The target was YurT, an uncharacterized protein from Bacillus subtilis. Its binding site lay across several strands and their adjoining loops.

Target sequence: MKIVVTSIFVQDQDMALEFYTEKLGFIKKEDVPMGKFRWITLVSPDDQDGTELLLEPNEHPAAKEYQKKIFSEGLPATMFGVADIQKEYNRLKEKGVTFTTEPTKMGEVTIAVFDDTCGNLIQIVQK

Starting design, an 80-residue minibinder: SKKLSKREKRRLLVRRMFEILLMTVRTNPMMRAMNKDELKDVLEEKENIYEENKDILNDDDKEIYRRAVKELKEVIKEKQ

Predicted complex (target, then binder):
Amino acid sequence: MKIVVTSIFVQDQDMALEFYTEKLGFIKKEDVPMGKFRWITLVSPDDQDGTELLLEPNEHPAAKEYQKKIFSEGLPATMFGVADIQKEYNRLKEKGVTFTTEPTKMGEVTIAVFDDTCGNLIQIVQK
Amino acid sequence: SKKLSKREKRRLLVRRMFEILLMTVRTNPMMRAMNKDELKDVLEEKENIYEENKDILNDDDKEIYRRAVKELKEVIKEKQ
């Protein structure tokens, strides 16, 4: 069994696509129209045949309520790995990304948390 | 790719659009969140794509289309 697609809920798919590609550096793999919404998937530049991240609209009432509550509690929606967290933090800060947690060592790993402007807090981790 | 003609790339793209619809119509929250009129818009969109491209689709592609729109029509009927 392989993880082929996993999702994150977003408030606006166009804004999310811009943030995740232009600021985070993901690559759009699929973009299929579905009426008022789209099937948009992203991949990591160094793993383009790997797991796809679906930018899913938060239109379903349960998704909207879940996202709102998790964000208001300061909880990350998901976690991404980075090779050099300080370099990534500096790069994202330069691009205007707001961090709620600056790079902080937590045992053997270092983490940071930023606001994706799409209704989520995102954790990044360097092992 | 240079291995695939422009026609073959277009065929695969259109087939993928119908595969996504078939895969999502009953199971994806995005589709569940749409009302009847919004689902009818999806149906019209896919029907237009089919008509514009049916000359390049093979029998398997057309079967995926028919299954996808059949399921979407049933979901529309079930919607209040």

Target Val32, Pro33, Met34, Phe37 and Trp39 formed a hydrophobic surface, bordered by target Glu30, Lys36, Glu56, Glu59 and His60. The binder met it with three helices and the loops between them. Every structure here, and every gain, loss or tie in binding, was a computational estimate rather than a measurement.

The first mutant combined Pro29Ala and Met30Val in binder helix 2. Status: predicted affinity diminished versus the starting design. Pro29 had rested against target Glu56 and His60, whereas alanine reached only His60. Val30 kept target Phe37 and Pro57 but exchanged target Met34 for Glu56. The smaller side chains may have filled this surface less well, though their effects were not separated.

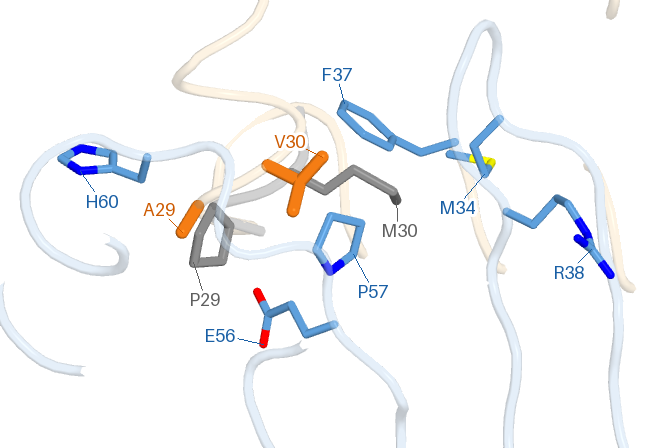
Met30Val and Pro29Ala near target Met34, Phe37, Glu56, Pro57 and His60, with old side chains gray, new ones orange and target residues blue. Here and below, any dashes link polar atoms that lie close in one sampled model; the description keeps to bonds found in a majority of the models.

The Met31Glu, Met34Phe and Glu38Lys mutant's predicted grip on the target was far looser than before. No reliable pose emerged. Binder Met31 and Met34 had covered target Met34 and Phe37, respectively, while Glu38 in helix 3 had formed a salt bridge with target Lys36. A charge against hydrophobic surface and a lysine facing another lysine were both plausible liabilities.

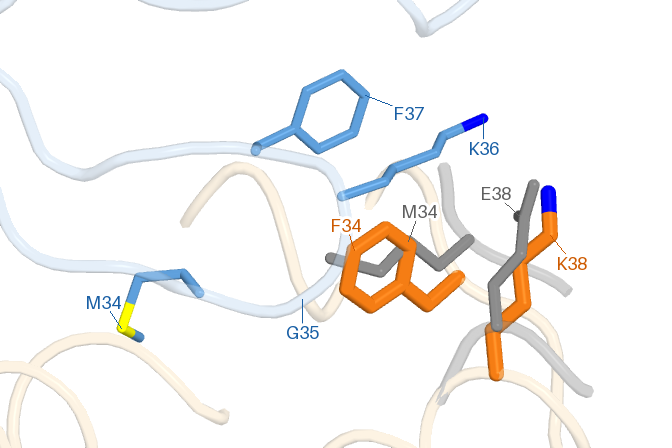
Binder Met34Phe and Glu38Lys near target Met34, Gly35, Lys36 and Phe37.

The Glu45Phe mutant, set against the running best, was modelled as a far weaker binder. From helix 3, Glu45 had lain against target Pro33 and hydrogen-bonded to the backbone of target Gly35. Phenylalanine cannot make that bond, which may explain the loss, but the mutant's placement was too uncertain to inspect.

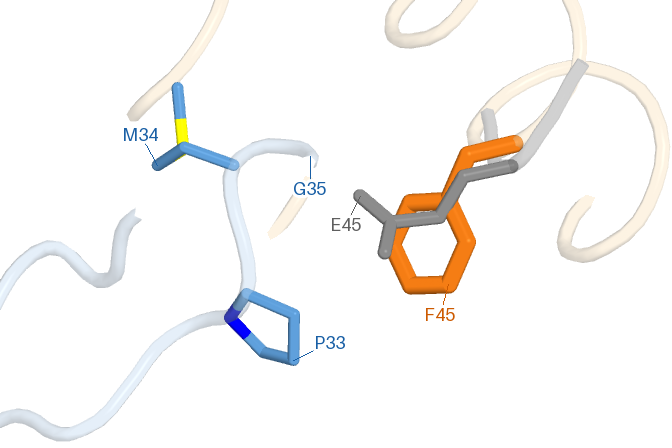
Glu45Phe beside target Pro33, Met34 and Gly35.

Predicted binding by the Ala33Ser mutant resembled that of the running best. Like alanine, serine at this helix 2 position touched target Glu59 and His60. Helix 1 gained some hydrophobic contact, while binder Arg32 lost target His60. The small hydroxyl seemed tolerated in this setting, but was not carried forward.

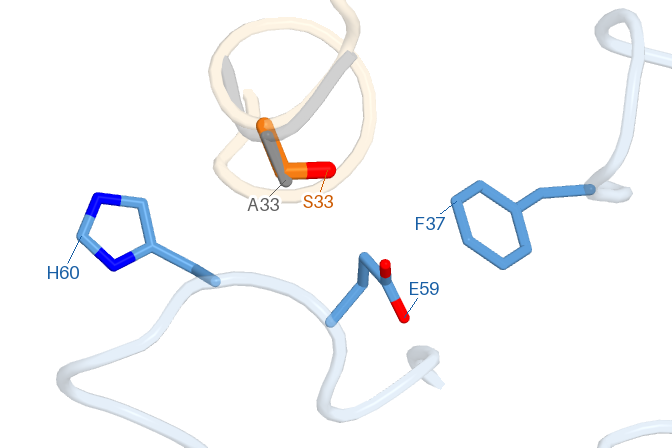
Ala33Ser beside target Phe37, Glu59 and His60.

Status of Arg16His: predicted affinity diminished versus the running best. In helix 1, the arginine's salt bridge to target Glu30 gave way to a hydrogen bond and packing. A shorter, mostly neutral histidine probably complemented the carboxylate less well. Among other shifts, binder Asn28 lost its hydrogen bond to target Glu56.

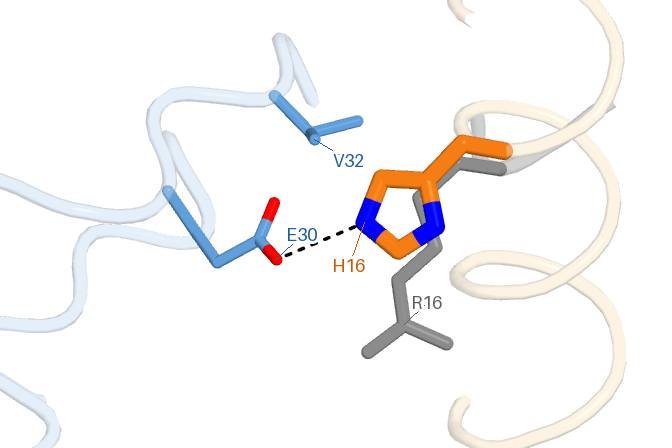
Arg16His with target Glu30 and Val32.

With Leu21Ile, Arg32His and Val42Arg, the computed grip was much looser than before, and the binder could not be placed with confidence. Leu21 had contacted target Met34, Arg32 had contacted target His60, and Val42 had only grazed target Met34 and Gly35. A long, charged side chain at 42 might have crowded that region, although any of the replacements could have contributed.

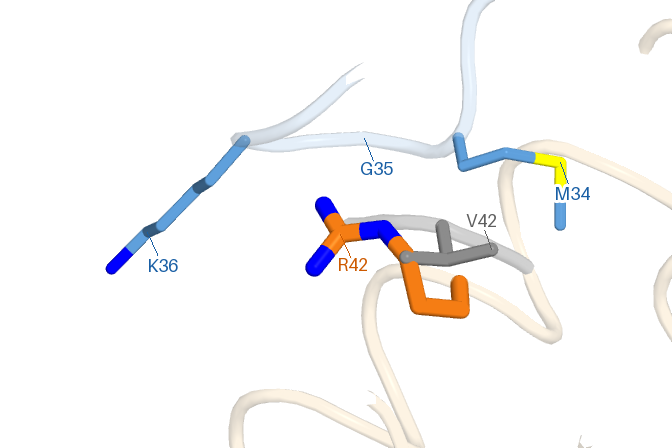
Val42Arg near target Met34, Gly35 and Lys36.

The Met31Phe mutant, set against the running best, was predicted to be a roughly equivalent binder. The ring took over methionine's contact from helix 2 to target Met34, suggesting that either hydrophobic group could serve. Binder Ile20 gained target Met34, while binder Met23 lost target Trp39 and binder Asn28 lost its bond to target Glu56. The starting design stayed in place.

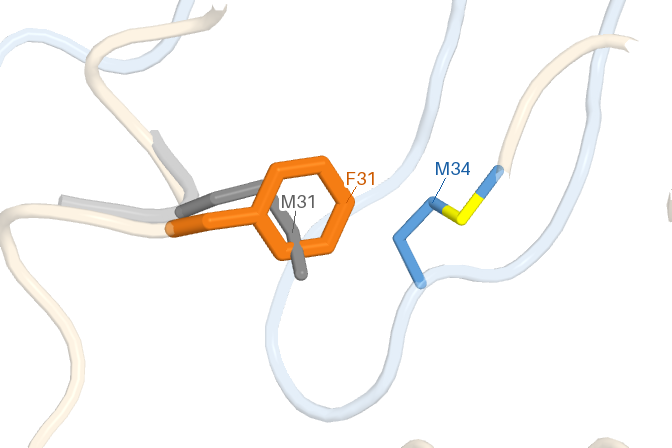
Met31Phe beside target Met34.

Predicted binding by the Thr24Ile mutant slightly surpassed that of the running best. Threonine in helix 1 had touched only target Trp39, whereas isoleucine reached both Trp39 and target Met34. Exchanging a hydroxyl for more hydrocarbon probably suited this nonpolar patch. Target Met34 also gained contact with binder Ile20 and Lys46 while losing binder Met30 and Met31. Thr24Ile was carried forward.

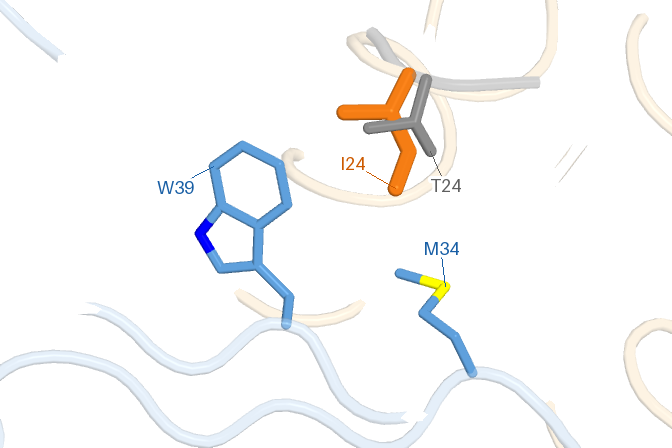
Thr24Ile with target Met34 and Trp39.

Status of Met23Trp, Ala33Lys and Glu45Phe together: predicted affinity fell sharply versus the running best. The original residues had met target Trp39, Glu59 and His60, and Pro33 and Gly35, respectively. No trustworthy pose showed what replaced those contacts. Glu45Phe had already been damaging alone, so it might have accounted for the result without the other two.

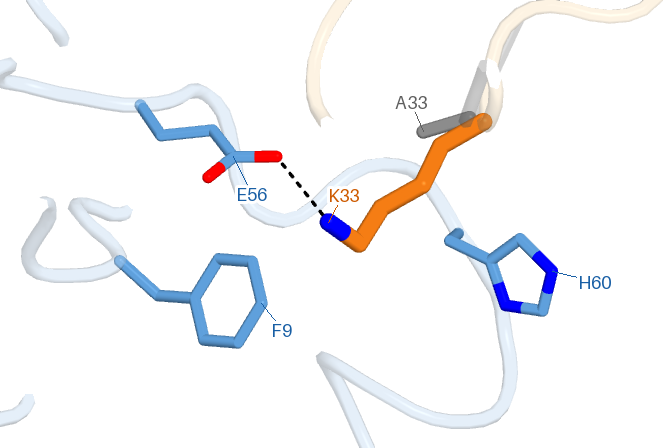
Ala33Lys near target Phe9, Glu56 and His60, with the old binder laid onto the new pose.

The Glu47Gln mutant's modelled grip was about as tight as before. Neither side chain at this helix 3 position made lasting contact with the target, so removing the charge presumably mattered little. Binder Met30 picked up target Arg38 without evident benefit, and the replacement was not kept.

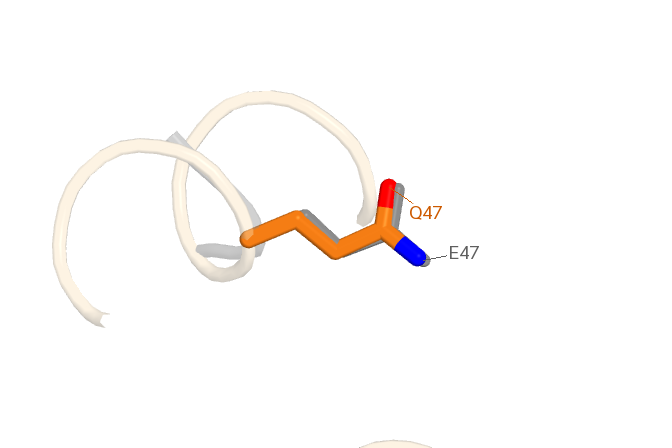
Glu47Gln, with no target residue close enough to be drawn.

The Ile20Asp, Ala33Trp and Met34Trp mutant was predicted to be a far weaker binder than the running best, and its pose was unresolved. Ile20 had nestled among target Val32, Met34 and Trp39, where burying a carboxylate would likely be costly. The tryptophans may also have been too bulky, at 33 beside target Glu59 and His60, and at 34 beside target Lys36 and Phe37.

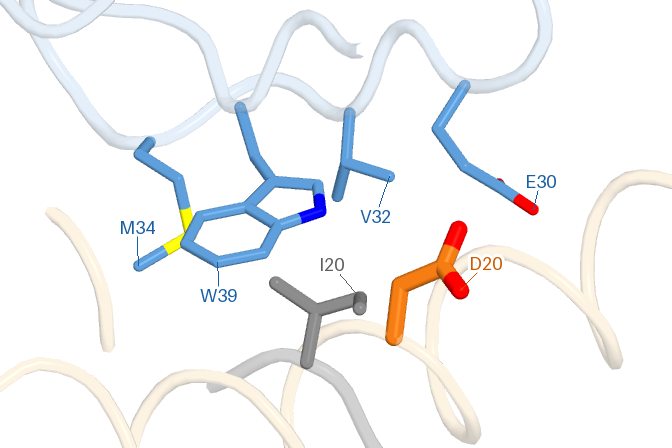
Ile20Asp among target Glu30, Val32, Met34 and Trp39.

Ala33Ser was tried again, now with Ile24 present, and its predicted binding trailed that of the running best. Serine kept target Glu59 but lost target His60, as did binder Arg32, and binder Pro29 lost target Glu56. The same replacement had earlier been neutral, so its effect appeared to depend on how the rest of the binder sat.

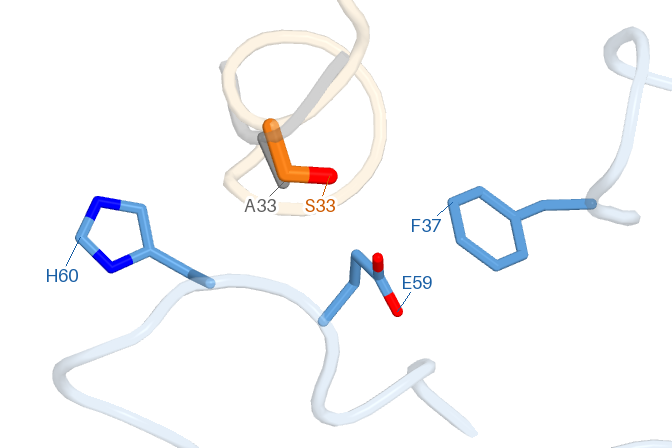
Ala33Ser with target Phe37, Glu59 and His60.

Status of Ile24Phe with Glu45Leu: computed affinity greatly diminished versus the running best. Phe24 retained target Trp39 but lost target Met34, and neighbouring binder Leu21 and Met23 lost their contacts, perhaps because the ring was too large. Leu45 still touched target Pro33 but could not bond to the backbone of target Gly35. As with phenylalanine there, removing the polar group accompanied a large decline.

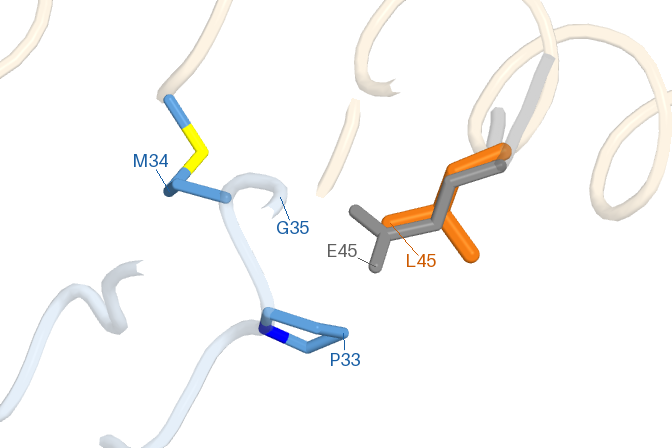
Glu45Leu beside target Pro33, Met34 and Gly35.

The Met30Trp and Lys46Phe mutant's predicted grip was essentially unchanged. Trp30 kept target Phe37 and Pro57 and added target Met34, Trp39 and Glu56. In helix 3, Phe46 preserved lysine's contact with target Met34 but not its hydrogen bond to the backbone of target Pro33. A gain at one position may have offset a loss at the other. Neither replacement was retained.

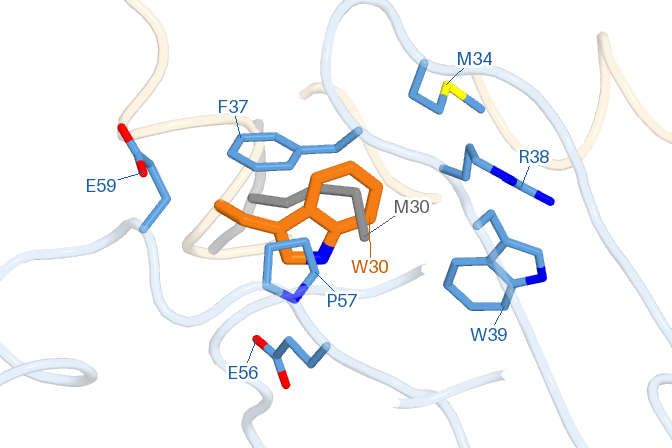
Met30Trp among target Met34, Phe37, Trp39, Glu56 and Pro57.

The Glu38Gln and Lys46Ile mutant, set against the running best, was modelled as a much weaker binder. Gln38 merely brushed target Lys36, with the salt bridge gone, and Ile46 held neither target Pro33 nor target Met34. Binder Met34 also came away from target Lys36 and Phe37. Removing both polar attachments probably loosened the hold around this target loop.

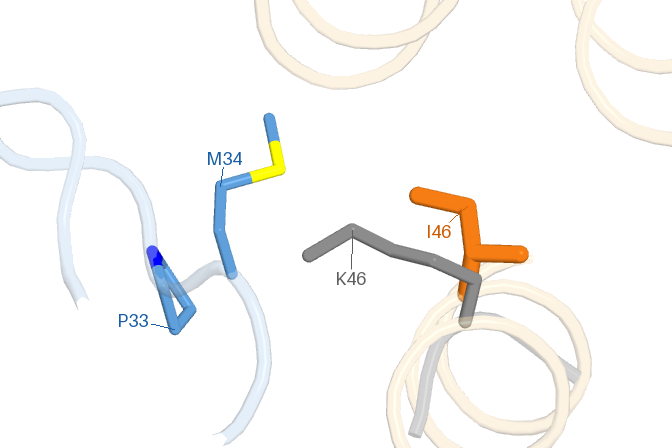
Lys46Ile near target Pro33 and Met34.

Predicted binding by the Met17His and Arg32Gln mutant edged past that of the running best. His17 in helix 1 touched target Val32 and Pro33 just as methionine had, while Gln32 made only faint contact with target His60. Binder Val42 gained target Met34, and binder Met34 lost target Lys36. These contacts did not clearly explain the slight gain. Both replacements were carried forward.

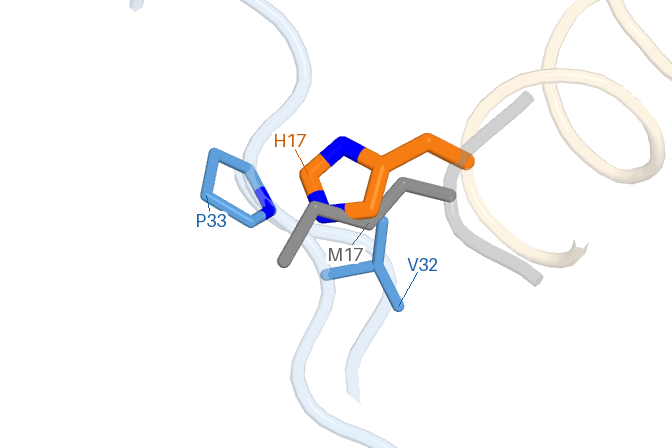
Met17His beside target Val32 and Pro33.

Status of Arg10Glu, His17Gln and Asn28Arg: predicted affinity improved over the running best. In the loop after helix 1, Asn28 had hydrogen-bonded to target Glu56. Arginine made a salt bridge to that residue, lay against target Trp39 and hydrogen-bonded to target Ser7. Nearby, binder Pro29 reached target Phe9, and binder Met30 gained a backbone hydrogen bond to target Glu56.

Glu10, like the arginine before it, had no persistent target contact, and Gln17 kept target Val32 but lost target Pro33. The length and charge of Arg28 therefore offered the likeliest explanation, although no mutant isolated it. All three replacements were carried forward.

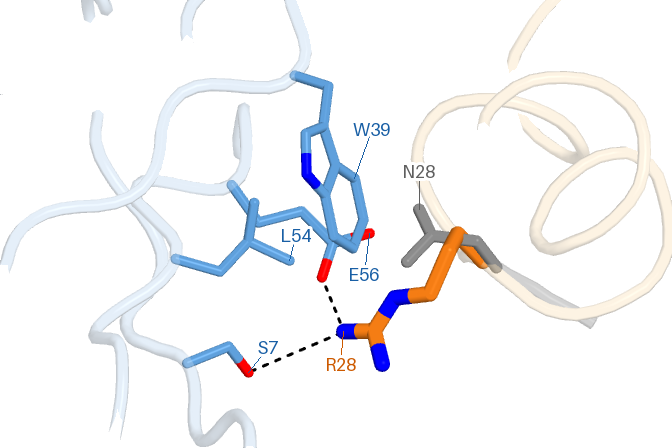
Asn28Arg with target Ser7, Trp39, Leu54 and Glu56.

The Met30Tyr and Lys46Ile mutant's computed grip was looser than before. Tyr30 touched target Phe37, Glu56 and Pro57 but gave up target Met34 and the backbone bond to Glu56. Binder Arg28 also lost target Ser7. Ile46 again made no lasting contact, so the missing lysine bond to target Pro33 may have contributed.

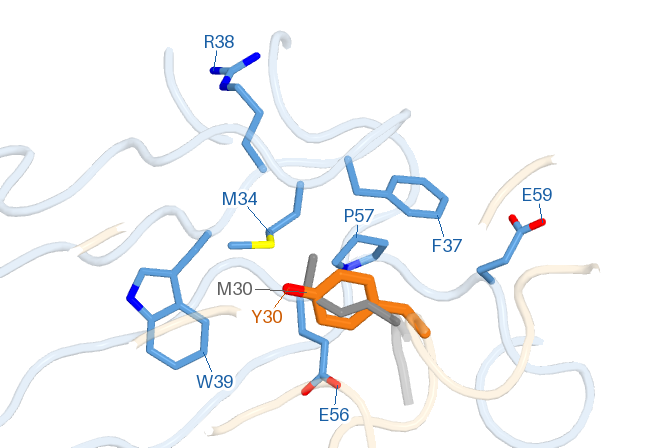
Met30Tyr among target Met34, Phe37, Trp39, Glu56 and Pro57.

The Arg16Tyr, Gln32Leu and Ala33Thr mutant, set against the running best, was predicted to bind far more weakly. Tyr16 rested on target Glu30 and Val32 without a salt bridge. Leu32 lost target His60, which glutamine had contacted in the running best, while Thr33 kept target Glu59 and His60. The lost charge pair echoed Arg16His and was a plausible cause, though not a separately tested one here.

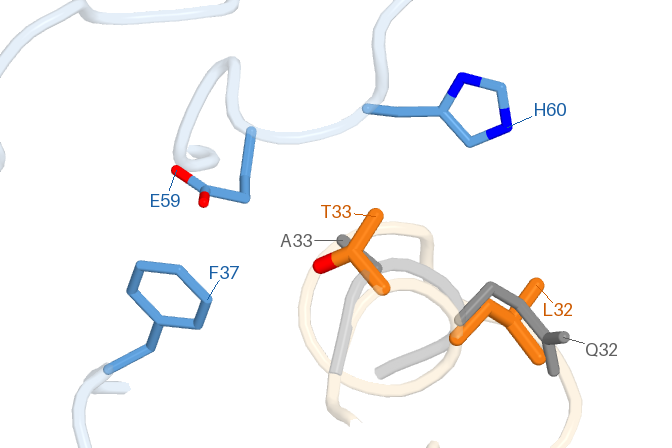
Ala33Thr and Gln32Leu near target Phe37, Glu59 and His60.

The best design overall differed from the start by Arg10Glu, Met17Gln, Thr24Ile, Asn28Arg and Arg32Gln. It was predicted to bind far better than the starting design, with a confidently modelled interface.

Final sequence: SKKLSKREKERLLVRRQFEILLMIVRTRPMMQAMNKDELKDVLEEKENIYEENKDILNDDDKEIYRRAVKELKEVIKEKQ

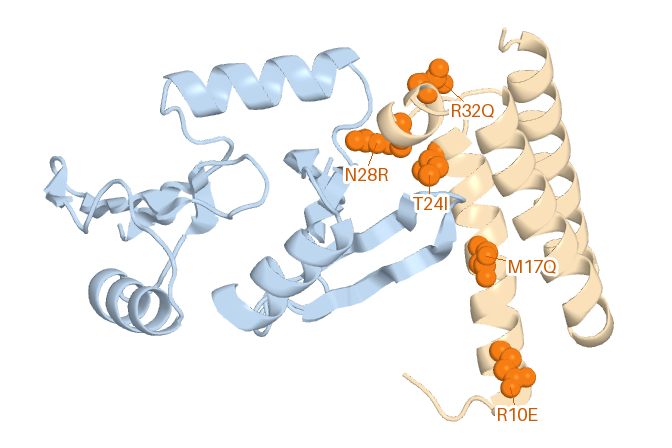
The whole final complex, with the target pale blue, the binder pale orange and side chains that differ from the start as orange spheres.

The predictions favored a hydrophobic centre ringed by polar attachments. Binder Ile20, Leu21, Met23 and Ile24 together covered target Val32, Met34 and Trp39, with isoleucine slightly preferred to threonine at 24. Binder Pro29, Met30, Met31 and Met34 extended the nonpolar cover, and phenylalanine was tolerated at 31. Around this centre, the favored design placed arginines at 16 and 28 against target Glu30 and Glu56, and a glutamate at 38 against target Lys36. Binder Glu45 and Lys46 supplied hydrogen bonds to the target backbone at Gly35 and Pro33.

The predictions disfavored hydrophobic replacements at binder position 45 and loss of the salt bridge at 16, and nothing tried at 33 improved on alanine. Combined replacements suggested, less certainly, avoiding charge at 20, 31 or 42, an aromatic ring at 24, smaller side chains at 29 and 30, loss of the acid at 38, and isoleucine at 46.